Scientist: The target is a bacterial protein containing a peptidase M15A C-terminal domain. Its sequence is: MGDLSRNFSKSEFACRCCGKTDIDPRLVDALQELRDLAGAPVRVTSGYRCPDHNRAVGGAKQSRHLLGHAADIVIKGLSVAGMYELAERVAAFRNGGIGVYPERGFIHVDIREGRTRWGHLDGKYVSLEEAMTTNGGDRNAAV

The starting minibinder is: SRERRRMIRELLNDFEKALKTGDKEKAGMYAGALEYELDQAEAAGEFSTRLERIARRFRRMIREYRRLLAQ

Where does it sit?

Colleague: Its second helix lies across target strands bearing D72, Y101, H108, W118 and Y125, and reaches the loops around R49 and S63. All structures and binding effects here come from computation, with nothing measured. Each trial makes a substitution in the binder and is compared with the incumbent, the best design so far.

Scientist: Tell me if E64R, in the third helix, compromises binding.

Colleague: No, predicted binding is intact. Neither side chain makes steady contact with the target, which may be why reversing the charge matters so little. The starting design remains the incumbent.

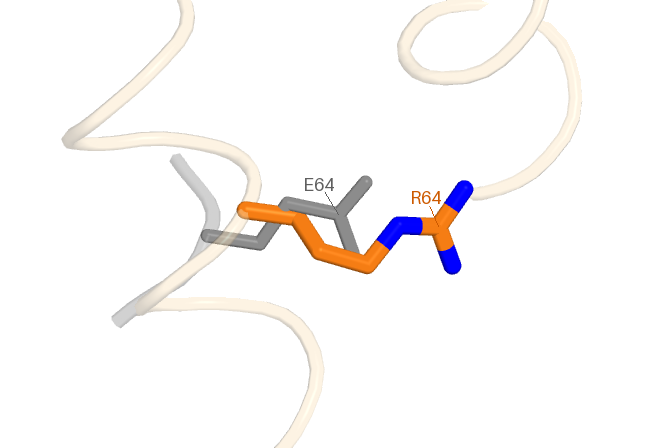
E64R, with no target residue near enough to draw; close-ups show the old side chain gray, the new one orange and target residues blue. Dashes in these pictures mark polar contacts in a single prediction; the text goes by what most predictions agree on, which may be fewer bonds.

Scientist: Characterise the effect of A33I, in the second helix.

Colleague: Neutral: predicted binding is about the same. Isoleucine rests on the target's W118 and Y125, as alanine does, but the binder shifts. Its M29 leaves target V126 and S127, while its E42 gains a hydrogen bond to the backbone of target A56. Alanine stays.

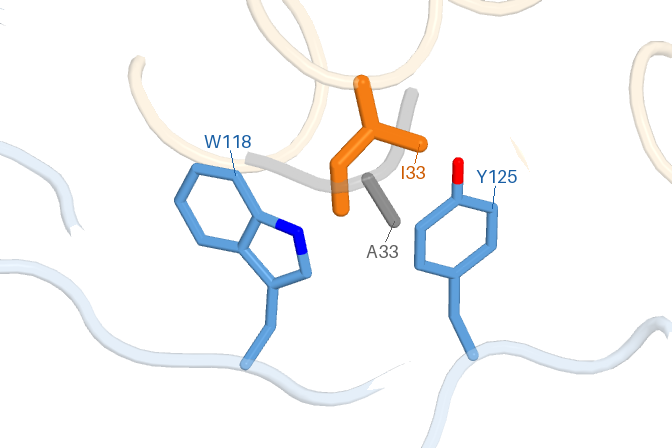
A33I with target W118 and Y125.

Scientist: Does R59E, in the third helix, leave binding intact?

Colleague: Yes, and it is predicted to improve it. Arginine only grazes target A60, whereas glutamate settles against target K61 and Q62. Removing a positive charge beside that lysine plausibly helps, even though the binder's E35 loses a salt bridge to target R64. This design becomes the incumbent.

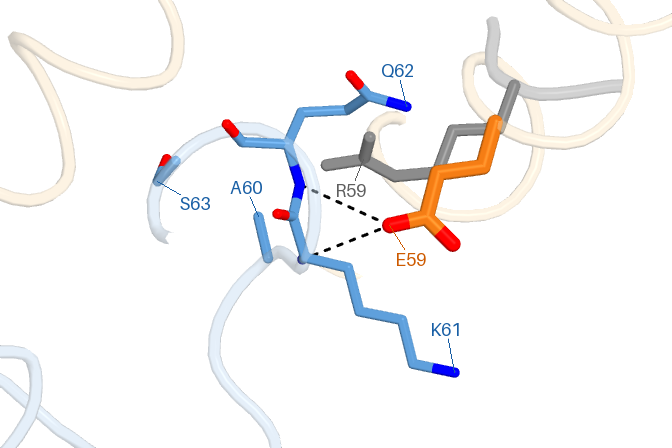
R59E with target A60, K61, Q62 and S63.

Scientist: Tell me if E37D, in the second helix, compromises binding.

Colleague: Yes, severely: the prediction no longer places the binder with confidence. E37 lies against target Y125 and hydrogen-bonds to it. Aspartate keeps the charge but is a carbon shorter, so reach seems to matter. We keep glutamate.

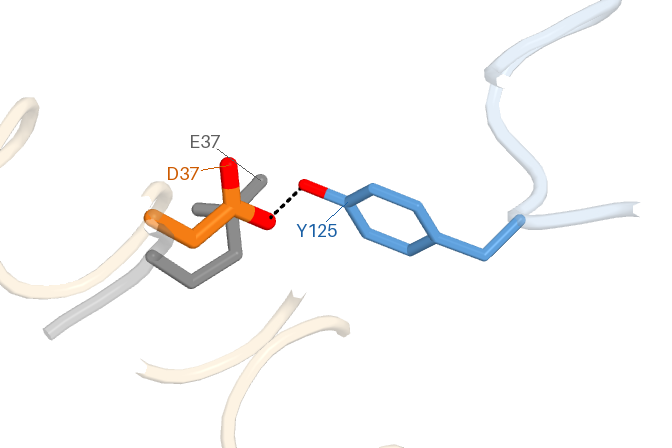
E37D with target Y125.

Scientist: Characterise the effect of A33Y.

Colleague: Very unfavourable: predicted binding suffers badly, and no reliable pose emerges. The incumbent's alanine sits right against target Y125, probably leaving too little room for an aromatic ring. The substitution is dropped.

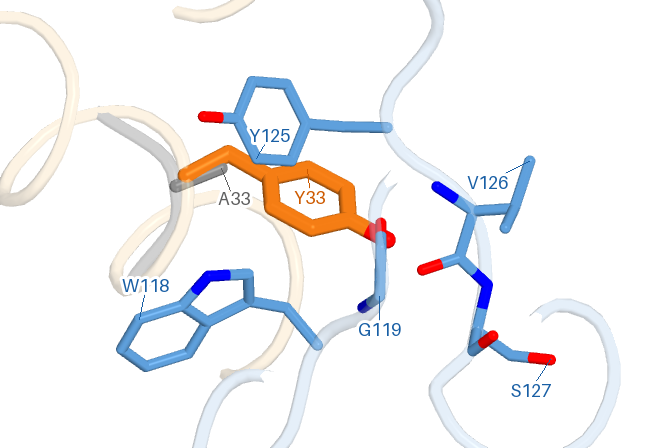
A33Y laid onto the earlier design's pose, with target W118, G119, Y125, V126 and S127.

Scientist: Does E37L leave binding intact?

Colleague: No, it greatly impairs predicted binding, leaving the binder's placement uncertain. Leucine offers a nonpolar surface to target Y125 but cannot replace glutamate's hydrogen bond, which may be the deciding loss. The incumbent stands.

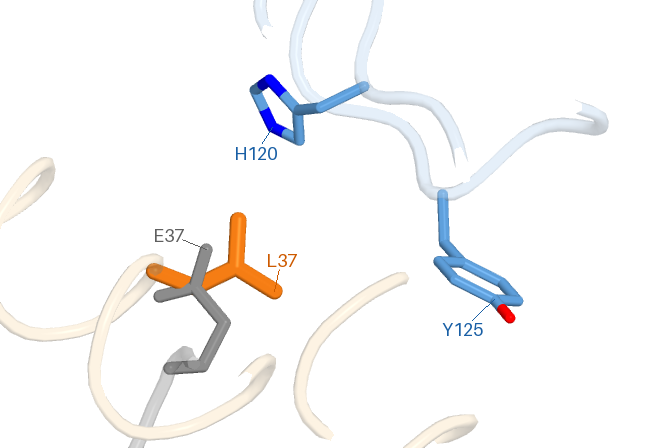
E37L with target H120 and Y125.

Scientist: Tell me if G32W, in the second helix, compromises binding.

Colleague: Yes, heavily, according to the prediction, which finds no convincing complex. Glycine just brushes target R112, T116 and W118. Having no side chain probably lets the helix lie close, where tryptophan would wedge the surfaces apart. Glycine stays.

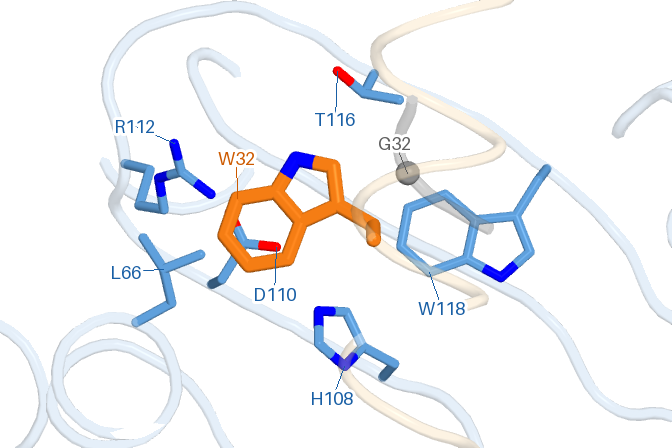
G32W with target L66, H108, D110, R112, T116 and W118.

Scientist: Characterise the effect of A33I now that the incumbent carries E59.

Colleague: Strongly unfavourable: predicted binding falls sharply. Alanine's fit against target Y125 gives way to an unresolved pose. Earlier, isoleucine is tolerated with a shift of the binder, and perhaps that adjustment is harder with E59, though the contacts don't establish this. A harmless substitution in one background need not be harmless in another. We keep alanine.

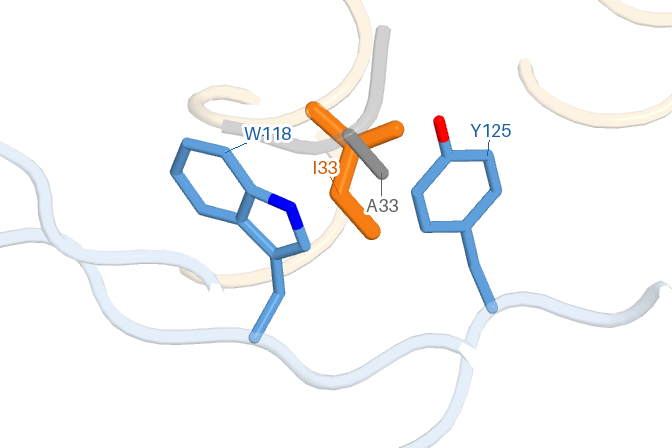
A33I with target W118 and Y125.

Scientist: Does Q40L, in the second helix, leave binding intact?

Colleague: No, predicted binding is impaired. Glutamine lightly touches target D72, while leucine makes no lasting contact. A nonpolar group may be a poor neighbour for that carboxylate. Glutamine remains.

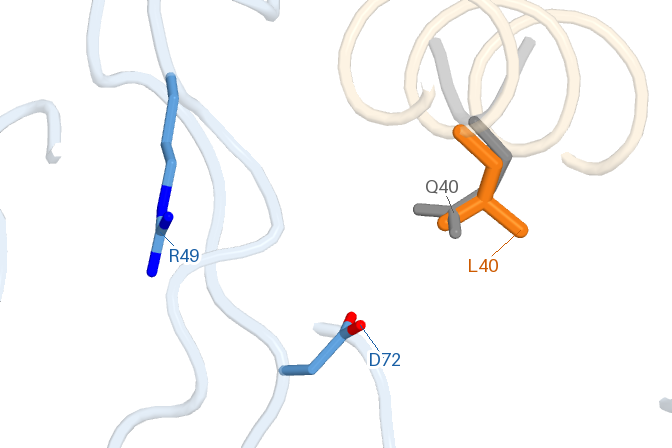
Q40L with target R49 and D72.

Scientist: Tell me if E59H compromises binding.

Colleague: No, binding is predicted to hold. Glutamate lies against target K61 and Q62, whereas histidine only skims Q62. Elsewhere, binder E35 regains its salt bridge to target R64, and binder D39 hydrogen-bonds to target S63. Since mostly uncharged histidine does about as well, the earlier gain may owe more to removing arginine than to adding an acid. The incumbent keeps E59.

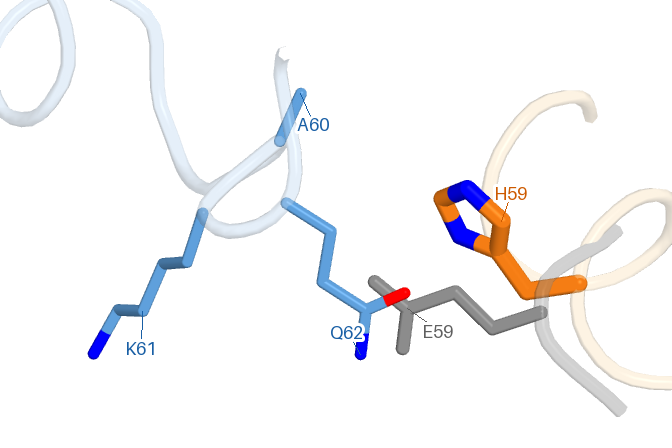
E59H with target A60, K61 and Q62.

Scientist: Characterise the effect of Q40N.

Colleague: Unfavourable: modelled binding suffers. Asparagine loses the light contact with target D72, and the design is worse even though binder D39 gains hydrogen bonds to target R49 and S63. Taken with leucine, this suggests the position needs glutamine's length as well as its polarity. Q40 stays.

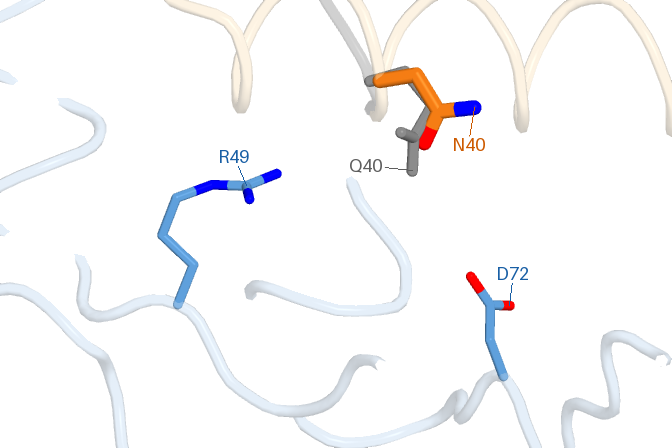
Q40N with target R49 and D72.

Scientist: Does E37I leave binding intact?

Colleague: No, predicted binding is far weaker, with no dependable pose. Like leucine, isoleucine cannot hydrogen-bond to target Y125. Aspartate could in principle, but is shorter, so all three results point to a need for both length and a polar tip. The incumbent is unchanged.

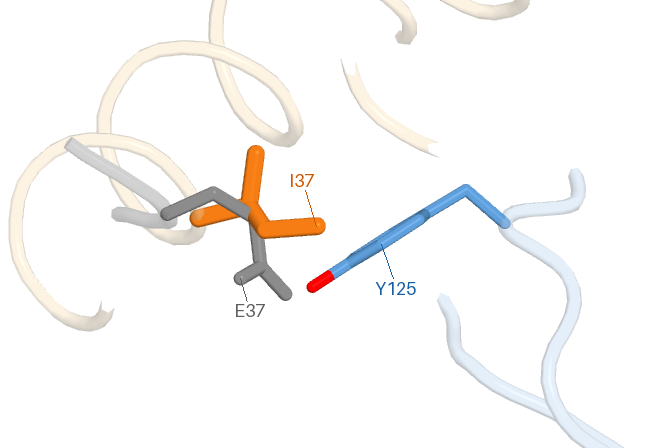
E37I with target Y125.

Scientist: Tell me if F47M, in the loop after the second helix, compromises binding.

Colleague: No, predicted binding is much the same. Neither the incumbent's phenylalanine nor methionine holds a steady target contact. Binder E25 is no longer close to the like-charged target E129, but that brings no clear benefit. Phenylalanine stays.

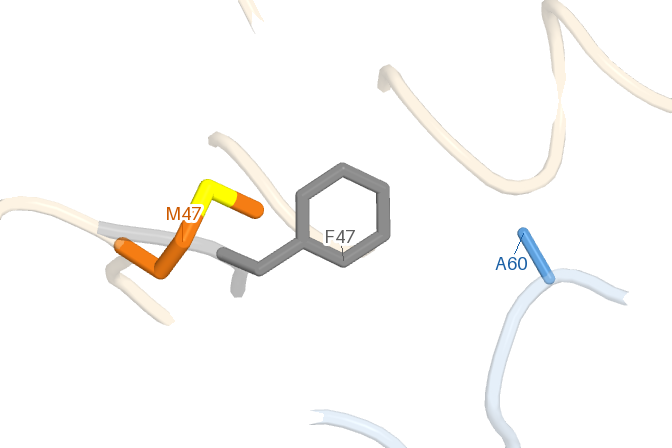
F47M with target A60.

Scientist: Characterise the effect of L11A, in the first helix.

Colleague: Highly unfavourable: predicted binding drops steeply, and the binder finds no trustworthy position. Leucine presses against target Y125. Alanine probably leaves a gap beside the ring, and may also loosen the binder's own helical packing. We keep leucine.

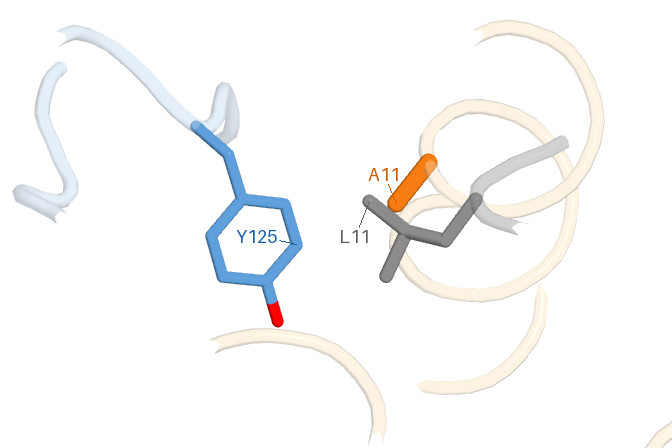
L11A with target Y125.

Scientist: Does A33D leave binding intact?

Colleague: No, it is predicted to impair binding severely, and the pose is uncertain. Alanine's methyl group meets target Y125, where burying a carboxylate would likely be costly. With tyrosine and isoleucine also faring badly in this background, the spot appears to suit something small and nonpolar. A33 remains.

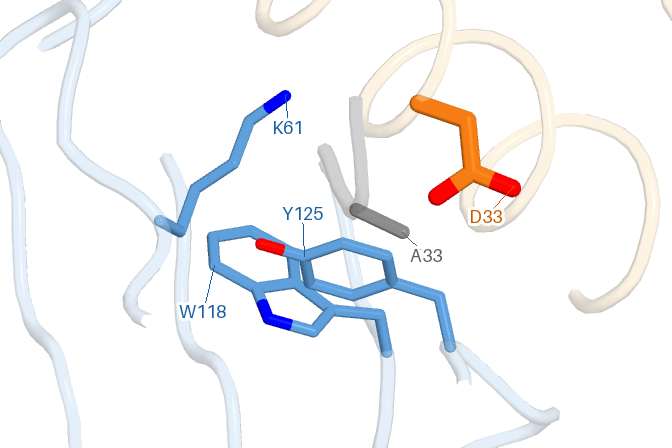
A33D with target K61, W118 and Y125.

Scientist: Tell me if G28N, in the second helix, compromises binding.

Colleague: It doesn't; it is predicted to strengthen it greatly. Glycine scarcely reaches target T116. Asparagine rests on that threonine and hydrogen-bonds to the backbone of target R115 and R117. An amide can both donate and accept hydrogen bonds, which suits exposed backbone and probably explains the gain. This is the new incumbent, carrying N28 and E59.

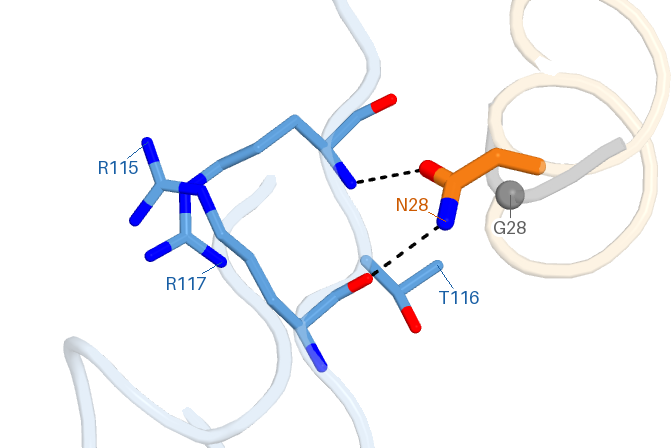
G28N with target R115, T116 and R117.

Scientist: Characterise the effect of I62K, in the third helix.

Colleague: Favourable: predicted binding improves. Neither residue steadily touches the target, and binder E35 loses its salt bridge to target R112, so the contacts don't explain the gain. It may act through the binder's own structure. K62 joins the incumbent.

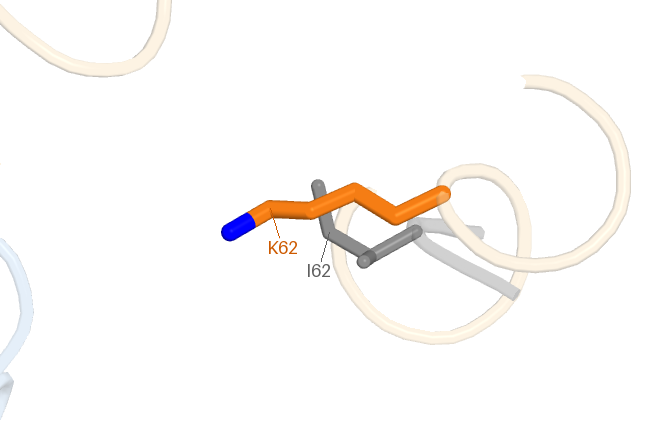
I62K, with no target residue near enough to draw.

Scientist: Does E42R, in the second helix, leave binding intact?

Colleague: Yes, essentially untouched in the prediction. Glutamate forms a salt bridge with target R49 and leans on S63, while arginine retains only a glancing contact with S63. That salt bridge seems dispensable, perhaps because water competes for the charges. With nothing gained, E42 stays.

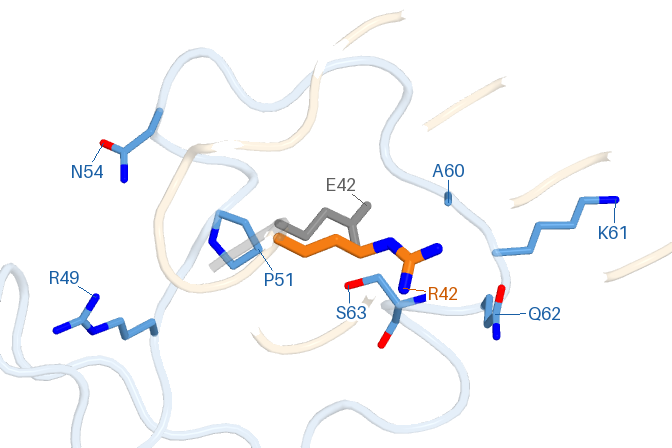
E42R with target R49, P51, N54, A60, K61, Q62 and S63.

Scientist: Tell me if L11K compromises binding.

Colleague: Yes, predicted binding is compromised. Lysine hardly meets target Y125, which leucine packs against. The binder shifts and its A33 loses contact with target W118, although its E35 recovers the salt bridge to target R112. Together with the alanine result, this suggests position 11 needs nonpolar bulk. Leucine stays.

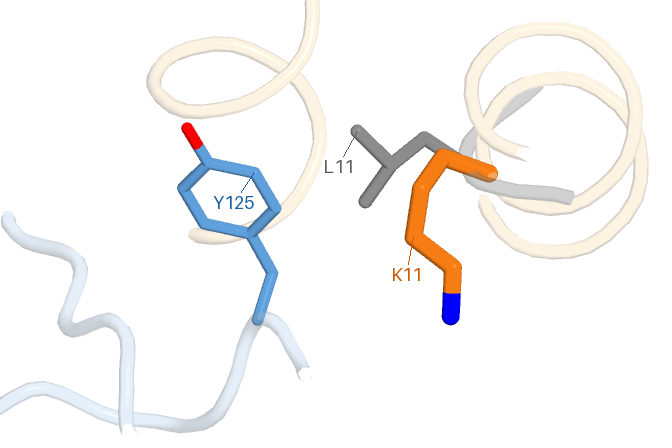
L11K with target Y125.

Scientist: Which design comes out best overall?

Colleague: The one carrying G28N, R59E and I62K. It has a confidently modelled interface and is predicted to bind far better than the start. Its sequence is: SRERRRMIRELLNDFEKALKTGDKEKANMYAGALEYELDQAEAAGEFSTRLERIARRFERMKREYRRLLAQ

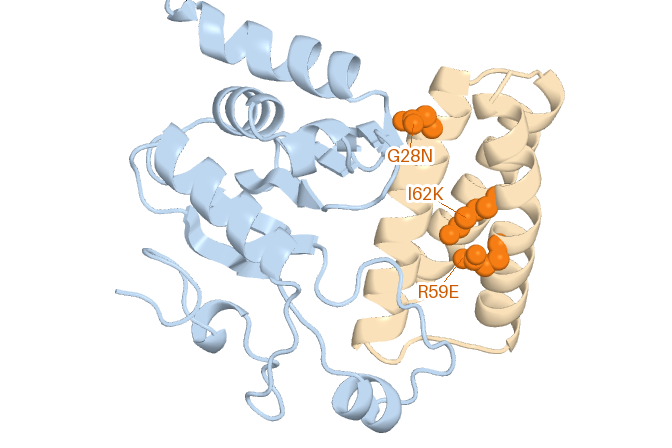
The whole final complex, with the target pale blue, the binder pale orange and side chains that differ from the start as orange spheres.

Scientist: So what does this target want from a binder?

Colleague: The predictions favour a close fit around target Y125, with a bulky nonpolar leucine at binder position 11, a small alanine at 33 and a long, hydrogen-bonding glutamate at 37. They also favour asparagine at 28, pairing with the backbone of target R115 and R117, and glutamine at 40, near target D72.

Binder M7 lies on target Y125, and binder M29 on target W118, V126 and S127. Binder Y36 hydrogen-bonds to target D72 and nestles against Y101, H108 and W118. No trial changes these binder residues, so their importance is inferred from contacts alone.

Beside target K61, glutamate or histidine at binder position 59 is preferred to arginine. Lysine is favoured at 62 for unclear reasons, while 42, 47 and 64 tolerate the substitutions tried. The predictions argue against a large side chain in place of glycine at 32, bulk or an acid at 33, shorter or nonpolar residues at 37 and 40, and a small or charged residue at 11.